# Side-chain replacements in an antibody Fv designed against UPF0342 protein EDD71_105161

The target is UPF0342 protein EDD71_105161 from Clostridiaceae.

Target sequence: MSVYDKAHELARALKVAPEVVEYKRALDKIKANEKNKKMVDDFRNKQIEMYKLKMEGKEPSKEQMDAINNLMGIISLNSDIREFLGAEMRFSRLWEDIMKILGDAVDIDLDFGQNK

Starting Fv, numbered sequentially along each chain: VH: EVQLQESGPGLVKPSQSLSLTCTVTGYYNALFIEWNWLRQLPGNKLEWMGYILENGITYYNPSLKRRISITRDTSKNQFFLQLNSVTTEDTATYYCARGGLKKDFAMDYWGQGTSVTVSS VL: DIQMTQTTSSLSASLGDRVTISCRASQDISNQLNWYQQKPDGTVKLLIYYTDTLDSGVPSRFSGSGSGTDYSLTISNLDQDDIATYFCQQSRSTPYTFGGGTKLEIK

Folding the sequences together gives this model.
Amino acid sequence: MSVYDKAHELARALKVAPEVVEYKRALDKIKANEKNKKMVDDFRNKQIEMYKLKMEGKEPSKEQMDAINNLMGIISLNSDIREFLGAEMRFSRLWEDIMKILGDAVDIDLDFGQNK
Amino acid sequence: EVQLQESGPGLVKPSQSLSLTCTVTGYYNALFIEWNWLRQLPGNKLEWMGYILENGITYYNPSLKRRISITRDTSKNQFFLQLNSVTTEDTATYYCARGGLKKDFAMDYWGQGTSVTVSS
Amino acid sequence: DIQMTQTTSSLSASLGDRVTISCRASQDISNQLNWYQQKPDGTVKLLIYYTDTLDSGVPSRFSGSGSGTDYSLTISNLDQDDIATYFCQQSRSTPYTFGGGTKLEIK
Repeated sequence: MSVYDKAHELARALKVAPEVVEYKRALDKIKANEKNKKMVDDFRNKQIEMYKLKMEGKEPSKEQMDAINNLMGIISLNSDIREFLGAEMRFSRLWEDIMKILGDAVDIDLDFGQNK
Repeated sequence: EVQLQESGPGLVKPSQSLSLTCTVTGYYNALFIEWNWLRQLPGNKLEWMGYILENGITYYNPSLKRRISITRDTSKNQFFLQLNSVTTEDTATYYCARGGLKKDFAMDYWGQGTSVTVSS
Repeated sequence: DIQMTQTTSSLSASLGDRVTISCRASQDISNQLNWYQQKPDGTVKLLIYYTDTLDSGVPSRFSGSGSGTDYSLTISNLDQDDIATYFCQQSRSTPYTFGGGTKLEIK
């Protein structure tokens, strides 16, 4: 009845959770289509670039904004990529919910310095 | 809170153009937002007419082909519907609505609807 | 285009009842099925998205289920506020398409 025993029980539940199963299957479908895989990889790289700029207090260039906007337009017509993005959002929501449950239970101020 | 409201003339003559405005309040920017136009025809038939993305790219229902144009004015938080060469079959209640990735592209905010009659 | 079919166009039930509204897609829509409520005054509200996820503020007596081509909306403990027309809609691909609606009346 250890904390570690309960952690393994949670891990087993996560492996069969619909959000995890759907995410893995949607990702496999994306990887099986080379064109879609390249579009998702490119979109992810652009998101990472935007995140880095935000952390540096910078604004994206016109060229960077044009590139991500063009990808968003192409992605909006691709049902498999839209399905993947939806599955990723649902998984992220589950993950955030779990992290909140754990954070609330231990009641430690883990977000100190976030607003600085 | 995001709120949408349709406005425009309620009566249009056949062969003219129907022009409607959707005014958005409480807007905030996010990825993959879709700004939709819909209409409800007689018999409860809801028809998706098209949408415009944040980047200005549009997608239209093929049933409306070259008659439809959706545009937006980001400085006023408005987007517009133009439907050309209308007939009495375009008599409907028209709605604007927002969807996006956060809710799997379901339309989570709707305007109240505006009734448009096409008659001589 | 993906056709959406609600075979029941109207439904009459008593307060406190449980009703189920069916929706069928002409092809697999991978759970990308949404439910909307249209009140008699014409206002439209999202109830459920992605088959079974309740939108914020929607009472838990609403639930959704289904997969593939067959989906349903269940309303438990019917209340006077539930007098409305209910539409299913697929967001799998454009053009987005709606079912014909099911009008719910409380007798």

All structures and binding outcomes here are computer predictions, not measurements.

## 1. VH positions 55 and 105

The first step is VH Asn55→Ser/Phe105→Ser. The asparagine packs against target Asn69 and hydrogen-bonds to its backbone, while the phenylalanine rests on target Arg82. The variant is a much poorer predicted binder than the start. It has no reliable pose, perhaps because serine is too small to fill either role.

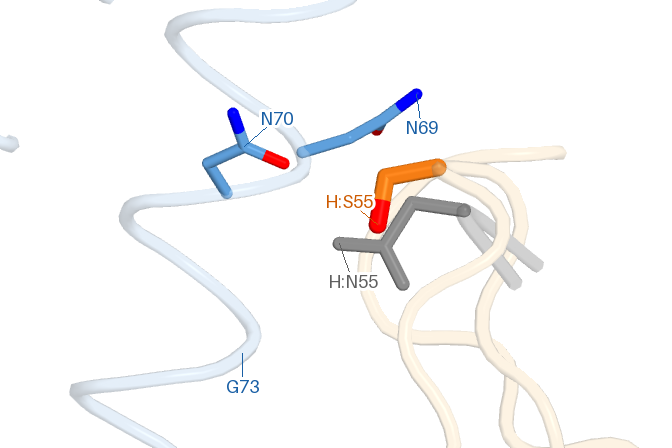
VH Asn55→Ser near target Asn69, Asn70 and Gly73, with the old side chain gray, the new one orange and target residues blue. Dashes in these pictures mark polar contacts in a single prediction; some don't hold up in repeat predictions, and the text doesn't count them.

## 2. VH positions 53, 55 and 104

In VH Leu53→Glu/Asn55→Ser/Asp104→Glu, the leucine only grazes target Gly73 and Ser76, the asparagine bonds to target Asn69, and the aspartate forms a salt bridge with target Arg90. This design comes out far behind in the prediction, without a dependable pose. Glutamate keeps the charge at VH 104, so its extra length or the CDR-H2 replacements may be responsible.

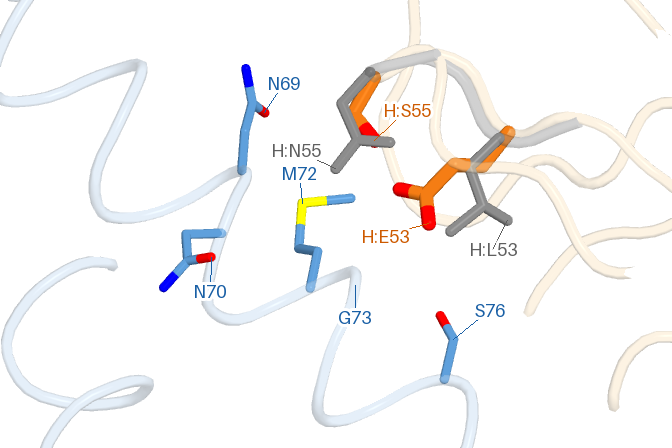
VH Asn55→Ser/Leu53→Glu, laid onto the earlier pose, near target Asn69, Gly73 and Ser76.

## 3. VH positions 51 and 104, VL position 50

Next comes VH Tyr51→Leu/Asp104→Trp with VL Tyr50→Arg. VH Tyr51 brushes target Ser76 and Arg82, VH Asp104 pairs with target Arg90, and VL Tyr50 packs and hydrogen-bonds with target Glu22 and Arg90. A much weaker binder is expected.

The Fv shifts to another pose. The tryptophan lies on target Met50, Leu53, Lys54 and Pro60, the arginine pairs with target Glu59, and the leucine has no stable contact. Removing two partners of target Arg90 plausibly undoes the original fit.

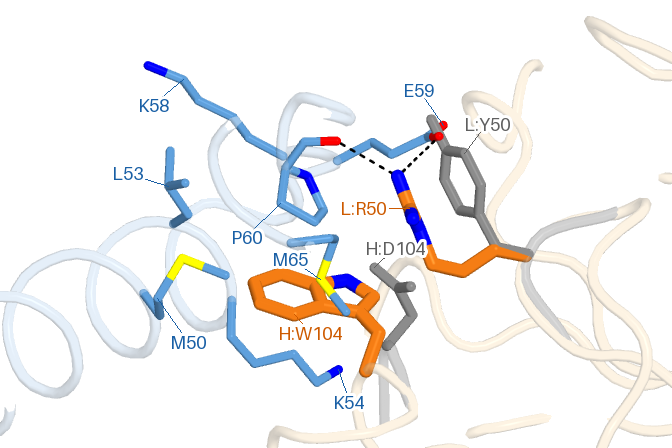
VH Asp104→Trp and VL Tyr50→Arg near target Met50, Leu53, Glu59 and Pro60, with the old binder laid onto the new pose.

## 4. VH positions 32 and 55, VL position 92

This step combines VH Phe32→Trp/Asn55→Arg with VL Arg92→Ile. The phenylalanine sits among target Phe43, Met72, Ile75 and Leu85, and the asparagine bonds to target Asn69. VL Arg92 contacts target Ser79 and forms salt bridges with target Asp80 and Glu83. The result is a poorer predicted binder.

Tryptophan trades target Phe43 for Ser76, and VH Arg55 gains a salt bridge to target Asp66. Isoleucine, however, cannot pair with the two carboxylates, a loss that may outweigh the gain.

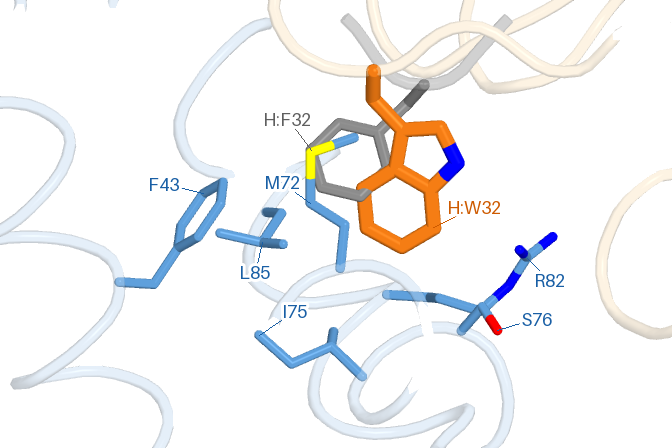
VH Phe32→Trp among target Phe43, Met72, Ile75, Ser76 and Leu85.

## 5. VH position 104, VL position 93

VH Asp104→Thr replaces the charged partner of target Arg90, and VL Ser93→Val alters a residue at the fringe of target Ser79. The prediction puts this variant far behind, with no trustworthy pose. Since the serine makes so little contact, the missing salt bridge is the likelier cause.

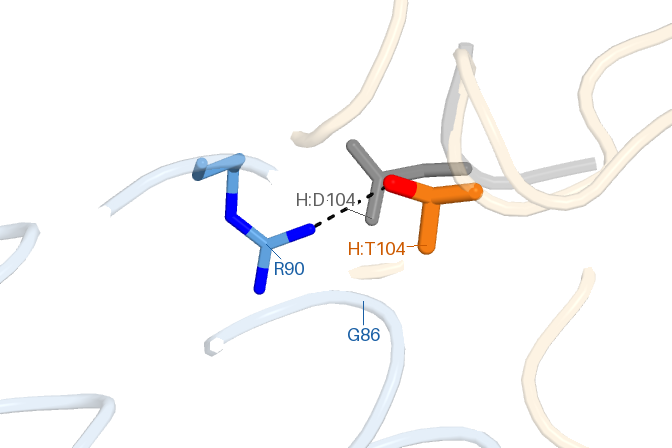
VH Asp104→Thr beside target Gly86 and Arg90.

## 6. VH positions 32 and 57, VL position 50

Here VH Phe32→Arg/Ile57→Pro accompanies VL Tyr50→Ser. The phenylalanine fills the hydrophobic patch around target Met72, the isoleucine skims target Asn69 and Gly73, and the tyrosine links target Glu22 and Arg90. The variant is expected to be a far weaker binder, and its pose is unresolved. A charge in a nonpolar patch, a constrained backbone and a lost aromatic ring could each contribute.

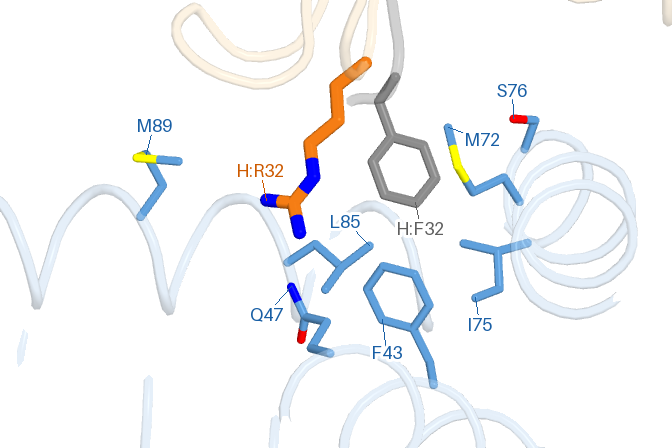
VH Phe32→Arg, laid onto the earlier pose, among target Phe43, Met72, Ile75 and Leu85.

## 7. VH position 31, VL position 53

The replacements are VH Leu31→Met and VL Thr53→Tyr. The leucine packs against target Met72, whereas the threonine has no lasting contact. This design comes out ahead of the start in the prediction, and both replacements are carried forward.

Methionine reaches target Phe43 as well as Met72. Tyrosine hydrogen-bonds to target Glu19 and packs against target Arg90 and Arg93, while VL Tyr49 gains a hydrogen bond to target Arg93. A ring with a polar tip probably suits these long, charged side chains.

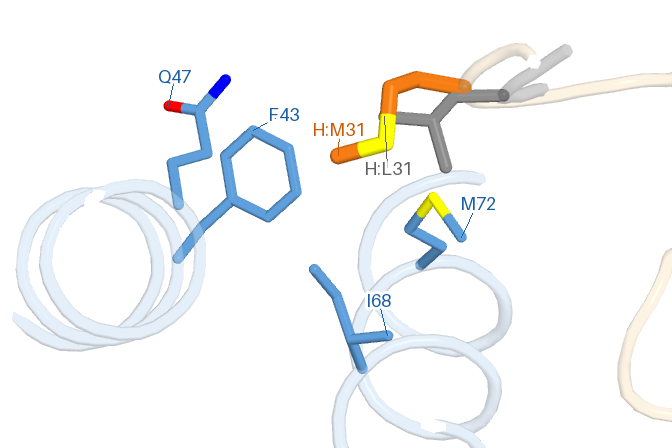
VH Leu31→Met near target Phe43, Gln47 and Met72.

## 8. VH position 51, VL positions 31 and 94

VH Tyr51→Phe is made together with VL Asn31→Lys/Thr94→Phe. The tyrosine lightly touches target Arg82 and the asparagine target Glu22, while the threonine holds no steady contact. Against the step 7 design, this is a better predicted binder, and all three replacements stay.

Both phenylalanines pack on target Leu77, with VL Phe94 also covering target Arg82. The lysine forms a salt bridge with target Glu22. Burying the leucine and matching the charge may both help.

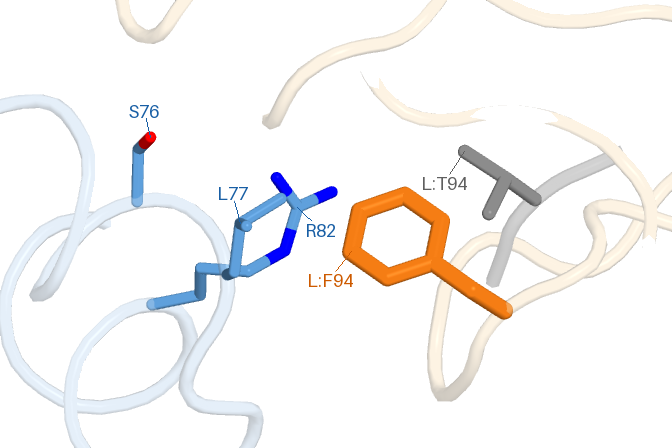
VL Thr94→Phe beside target Ser76, Leu77 and Arg82.

## 9. VH positions 31, 53 and 101

In VH Met31→Gln/Leu53→His/Leu101→Val, the methionine by now only skirts target Phe43, Gln47 and Met72, and VH Leu53 grazes target Gly73 and Ser76. VH Leu101 packs on target Leu85 and Met89. Predicted binding is about level with the best design so far, which is retained.

Glutamine stays peripheral, histidine hydrogen-bonds to target Ser76, and the shorter valine keeps target Leu85 but loses Met89. Small gains and losses may cancel.

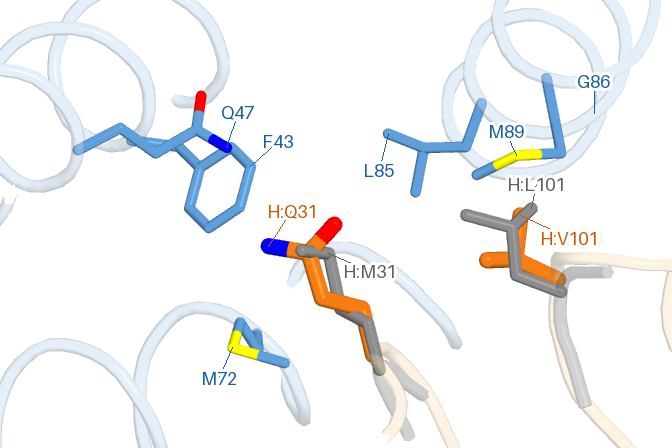
VH Leu101→Val/Met31→Gln near target Phe43, Gln47, Leu85 and Met89.

## 10. VL positions 94 and 96

VL Phe94→Leu/Tyr96→Leu exchanges two CDR-L3 rings, the first packed on target Leu77 and Arg82, the second hydrogen-bonded to target Arg82. The variant is expected to be a weaker binder. Neither leucine keeps a stable contact, and VH Phe51 also leaves target Leu77. Hydrophobicity alone seems insufficient without the rings' reach or the hydroxyl.

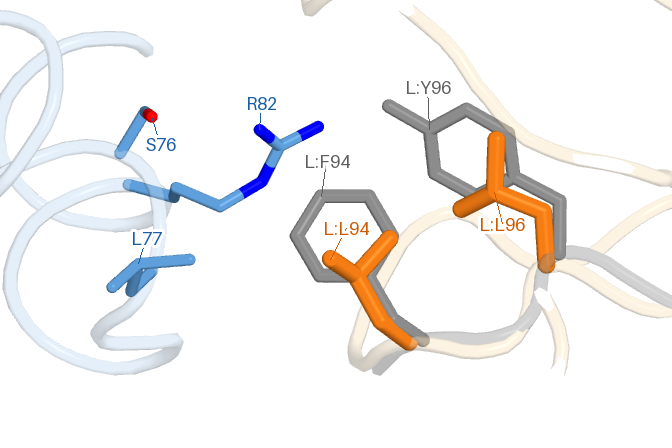
VL Phe94→Leu/Tyr96→Leu near target Ser76, Leu77 and Arg82.

## 11. VL positions 49, 50 and 92

This step is VL Tyr49→Gln/Tyr50→Glu/Arg92→Asn. The framework residue VL Tyr49 bonds to target Arg93, VL Tyr50 to target Glu22 and Arg90, and the arginine to target Ser79, Asp80 and Glu83. The variant falls far behind in the prediction and has no reliable pose. Besides disturbing these bonds, it would place a glutamate beside target Glu22, where repulsion is plausible.

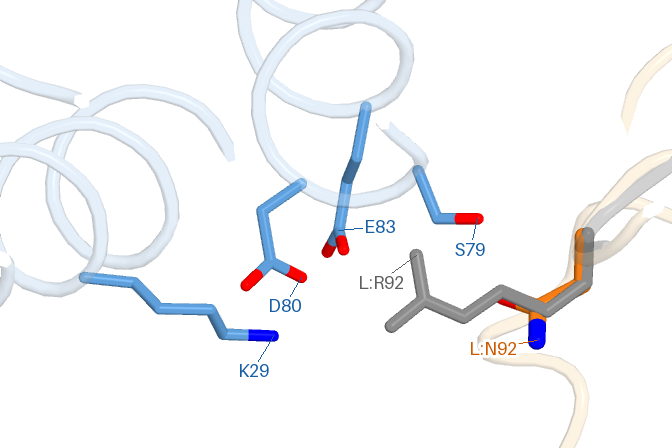
VL Arg92→Asn, laid onto the earlier pose, near target Lys29, Ser79, Asp80 and Glu83.

## 12. VL positions 92 and 96

VL Arg92→Asn/Tyr96→Ile replaces the partner of target Asp80 and Glu83 along with a hydrogen-bond partner of target Arg82. A much poorer predicted binder results. Asparagine retains only a backbone hydrogen bond to target Ser79, and isoleucine makes no lasting contact. The salt bridges appear to be worth the arginine's proximity to the like charge of target Lys29, although this step does not isolate them.

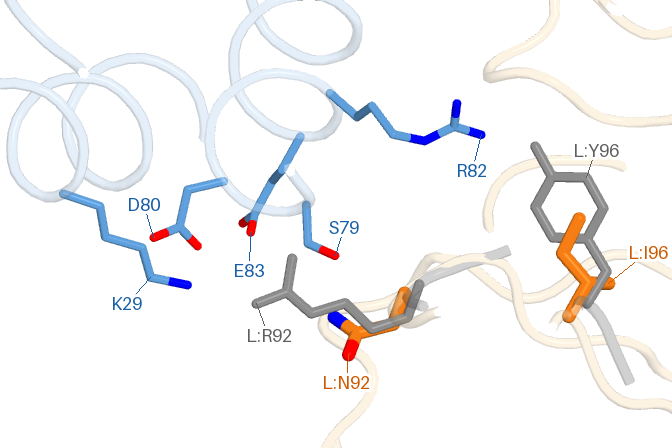
VL Arg92→Asn/Tyr96→Ile near target Ser79, Asp80, Arg82 and Glu83.

## 13. VH position 105, VL positions 53 and 92

VH Phe105→Leu joins VL Tyr53→Ile/Arg92→Leu. The phenylalanine lies on target Arg82, the tyrosine contacts target Glu19 and Arg90, and the arginine pairs with target Asp80 and Glu83. The design is expected to be a far weaker binder, with no dependable pose. Aliphatic side chains probably serve these charged partners poorly, offering no ring face, hydroxyl or countercharge.

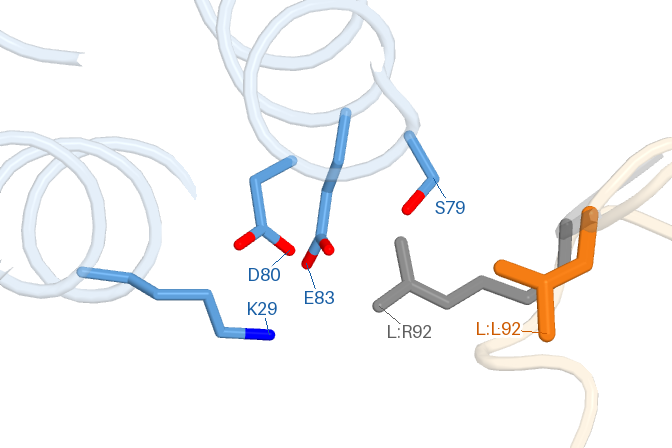
VL Arg92→Leu near target Lys29, Ser79, Asp80 and Glu83.

## 14. VH positions 51 and 101, VL position 92

In VH Phe51→Leu/Leu101→Ile with VL Arg92→Val, the outgoing residues contact, in order, target Leu77, target Leu85 and Met89, and target Ser79, Asp80 and Glu83. The variant comes out behind in the prediction.

Isoleucine preserves both packing partners. VH Leu51 and VL Val92 lose steady contact, however, and VL Phe94 disengages too, so these losses are the likelier explanation.

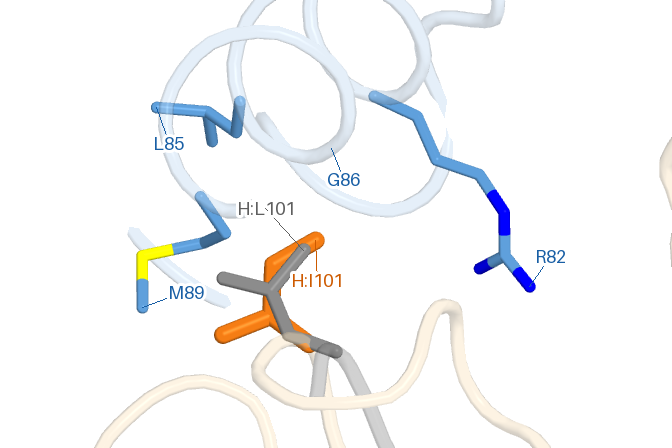
VH Leu101→Ile near target Arg82, Leu85 and Met89.

## 15. VH positions 28, 51 and 102

The replacements are VH Tyr28→Lys/Phe51→Trp/Lys102→Asp. The tyrosine has no stable target contact, the phenylalanine packs on target Leu77, and the backbone of VH Lys102 hydrogen-bonds to target Arg93. This is a better predicted binder than the step 8 design, and all three are carried forward.

Tryptophan covers target Ser76 as well as Leu77, VH Lys28 stays out of contact, and the aspartate keeps the backbone bond. The larger ring may help, as may a negative charge near target Arg93, although no new salt bridge appears.

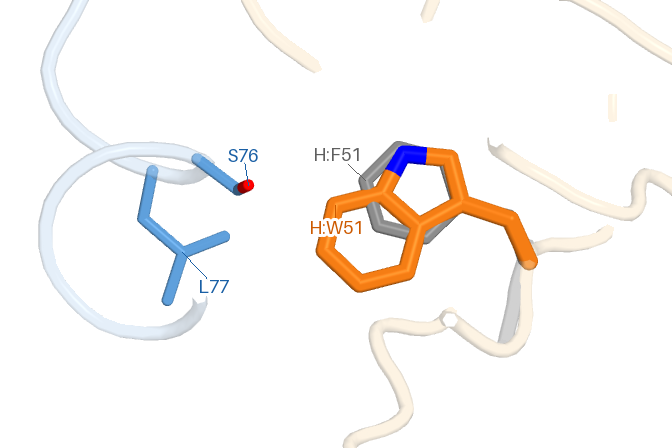
VH Phe51→Trp beside target Ser76 and Leu77.

## 16. VH positions 31 and 99

VH Met31→Leu/Gly99→Ser changes a methionine at the edge of target Phe43, Gln47 and Met72, and a glycine with no steady contact. The prediction is essentially unchanged, so neither replacement is kept. Leucine just brushes target Gln47, and serine gains no partner. The tolerated return to leucine suggests that step 7 owes more to VL Tyr53.

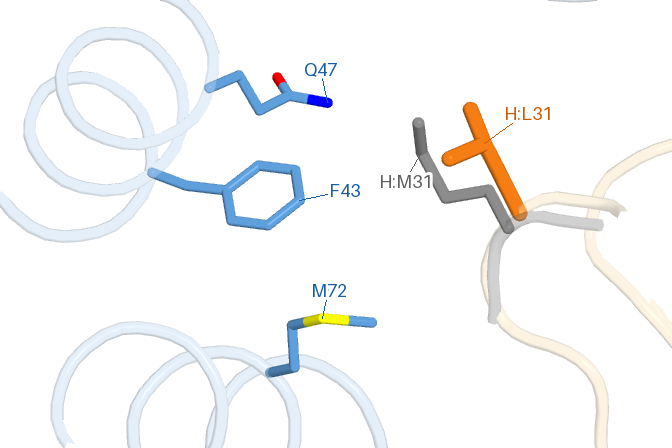
VH Met31→Leu near target Phe43, Gln47 and Met72.

## What the predictions favor

The best design overall comes from step 15. It is a far better predicted binder than the start and has a confidently modelled interface. It carries VH Tyr28→Lys/Leu31→Met/Tyr51→Trp/Lys102→Asp and VL Asn31→Lys/Thr53→Tyr/Thr94→Phe.

Final Fv: VH: EVQLQESGPGLVKPSQSLSLTCTVTGYKNAMFIEWNWLRQLPGNKLEWMGWILENGITYYNPSLKRRISITRDTSKNQFFLQLNSVTTEDTATYYCARGGLDKDFAMDYWGQGTSVTVSS VL: DIQMTQTTSSLSASLGDRVTISCRASQDISKQLNWYQQKPDGTVKLLIYYTDYLDSGVPSRFSGSGSGTDYSLTISNLDQDDIATYFCQQSRSFPYTFGGGTKLEIK

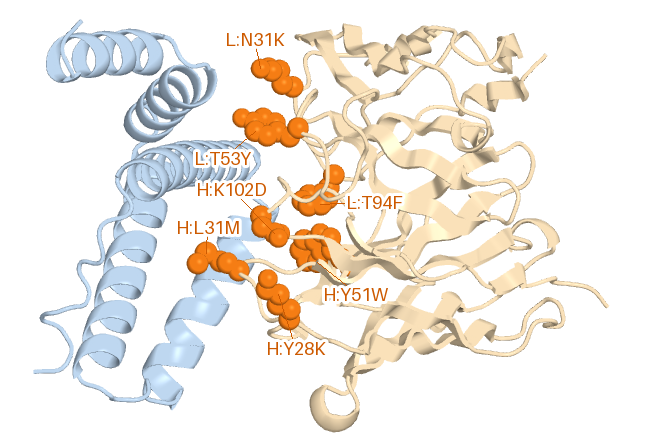
The final complex, with the target pale blue, the binder pale orange and side chains that differ from the start as orange spheres.

Because every step combines replacements, individual preferences remain inferences. On the target's nonpolar surface, the predictions favor VH Phe32 against target Phe43, Met72, Ile75 and Leu85, and large rings at VH 51 and VL 94 around target Leu77. An aliphatic residue at VH 101 covers target Leu85, while VH Asn55 bonds to the backbone of target Asn69.

The target's charged residues are best met by countercharges and aromatic rings. VL Arg92 pairs with target Asp80 and Glu83, VH Asp104 with target Arg90, and VL Lys31 with target Glu22. Target Arg82 is enclosed by VH Glu34 and Phe105 and by VL Phe94 and Tyr96. Tyrosines at VL 49, 50 and 53 supply hydrogen bonds across target Glu19, Glu22, Arg90 and Arg93.

VH 31 appears tolerant. The changes to avoid are removing the charge at VL 92 or VH 104, exchanging interface rings for small or aliphatic side chains, and, more tentatively, putting a charge at VH 32.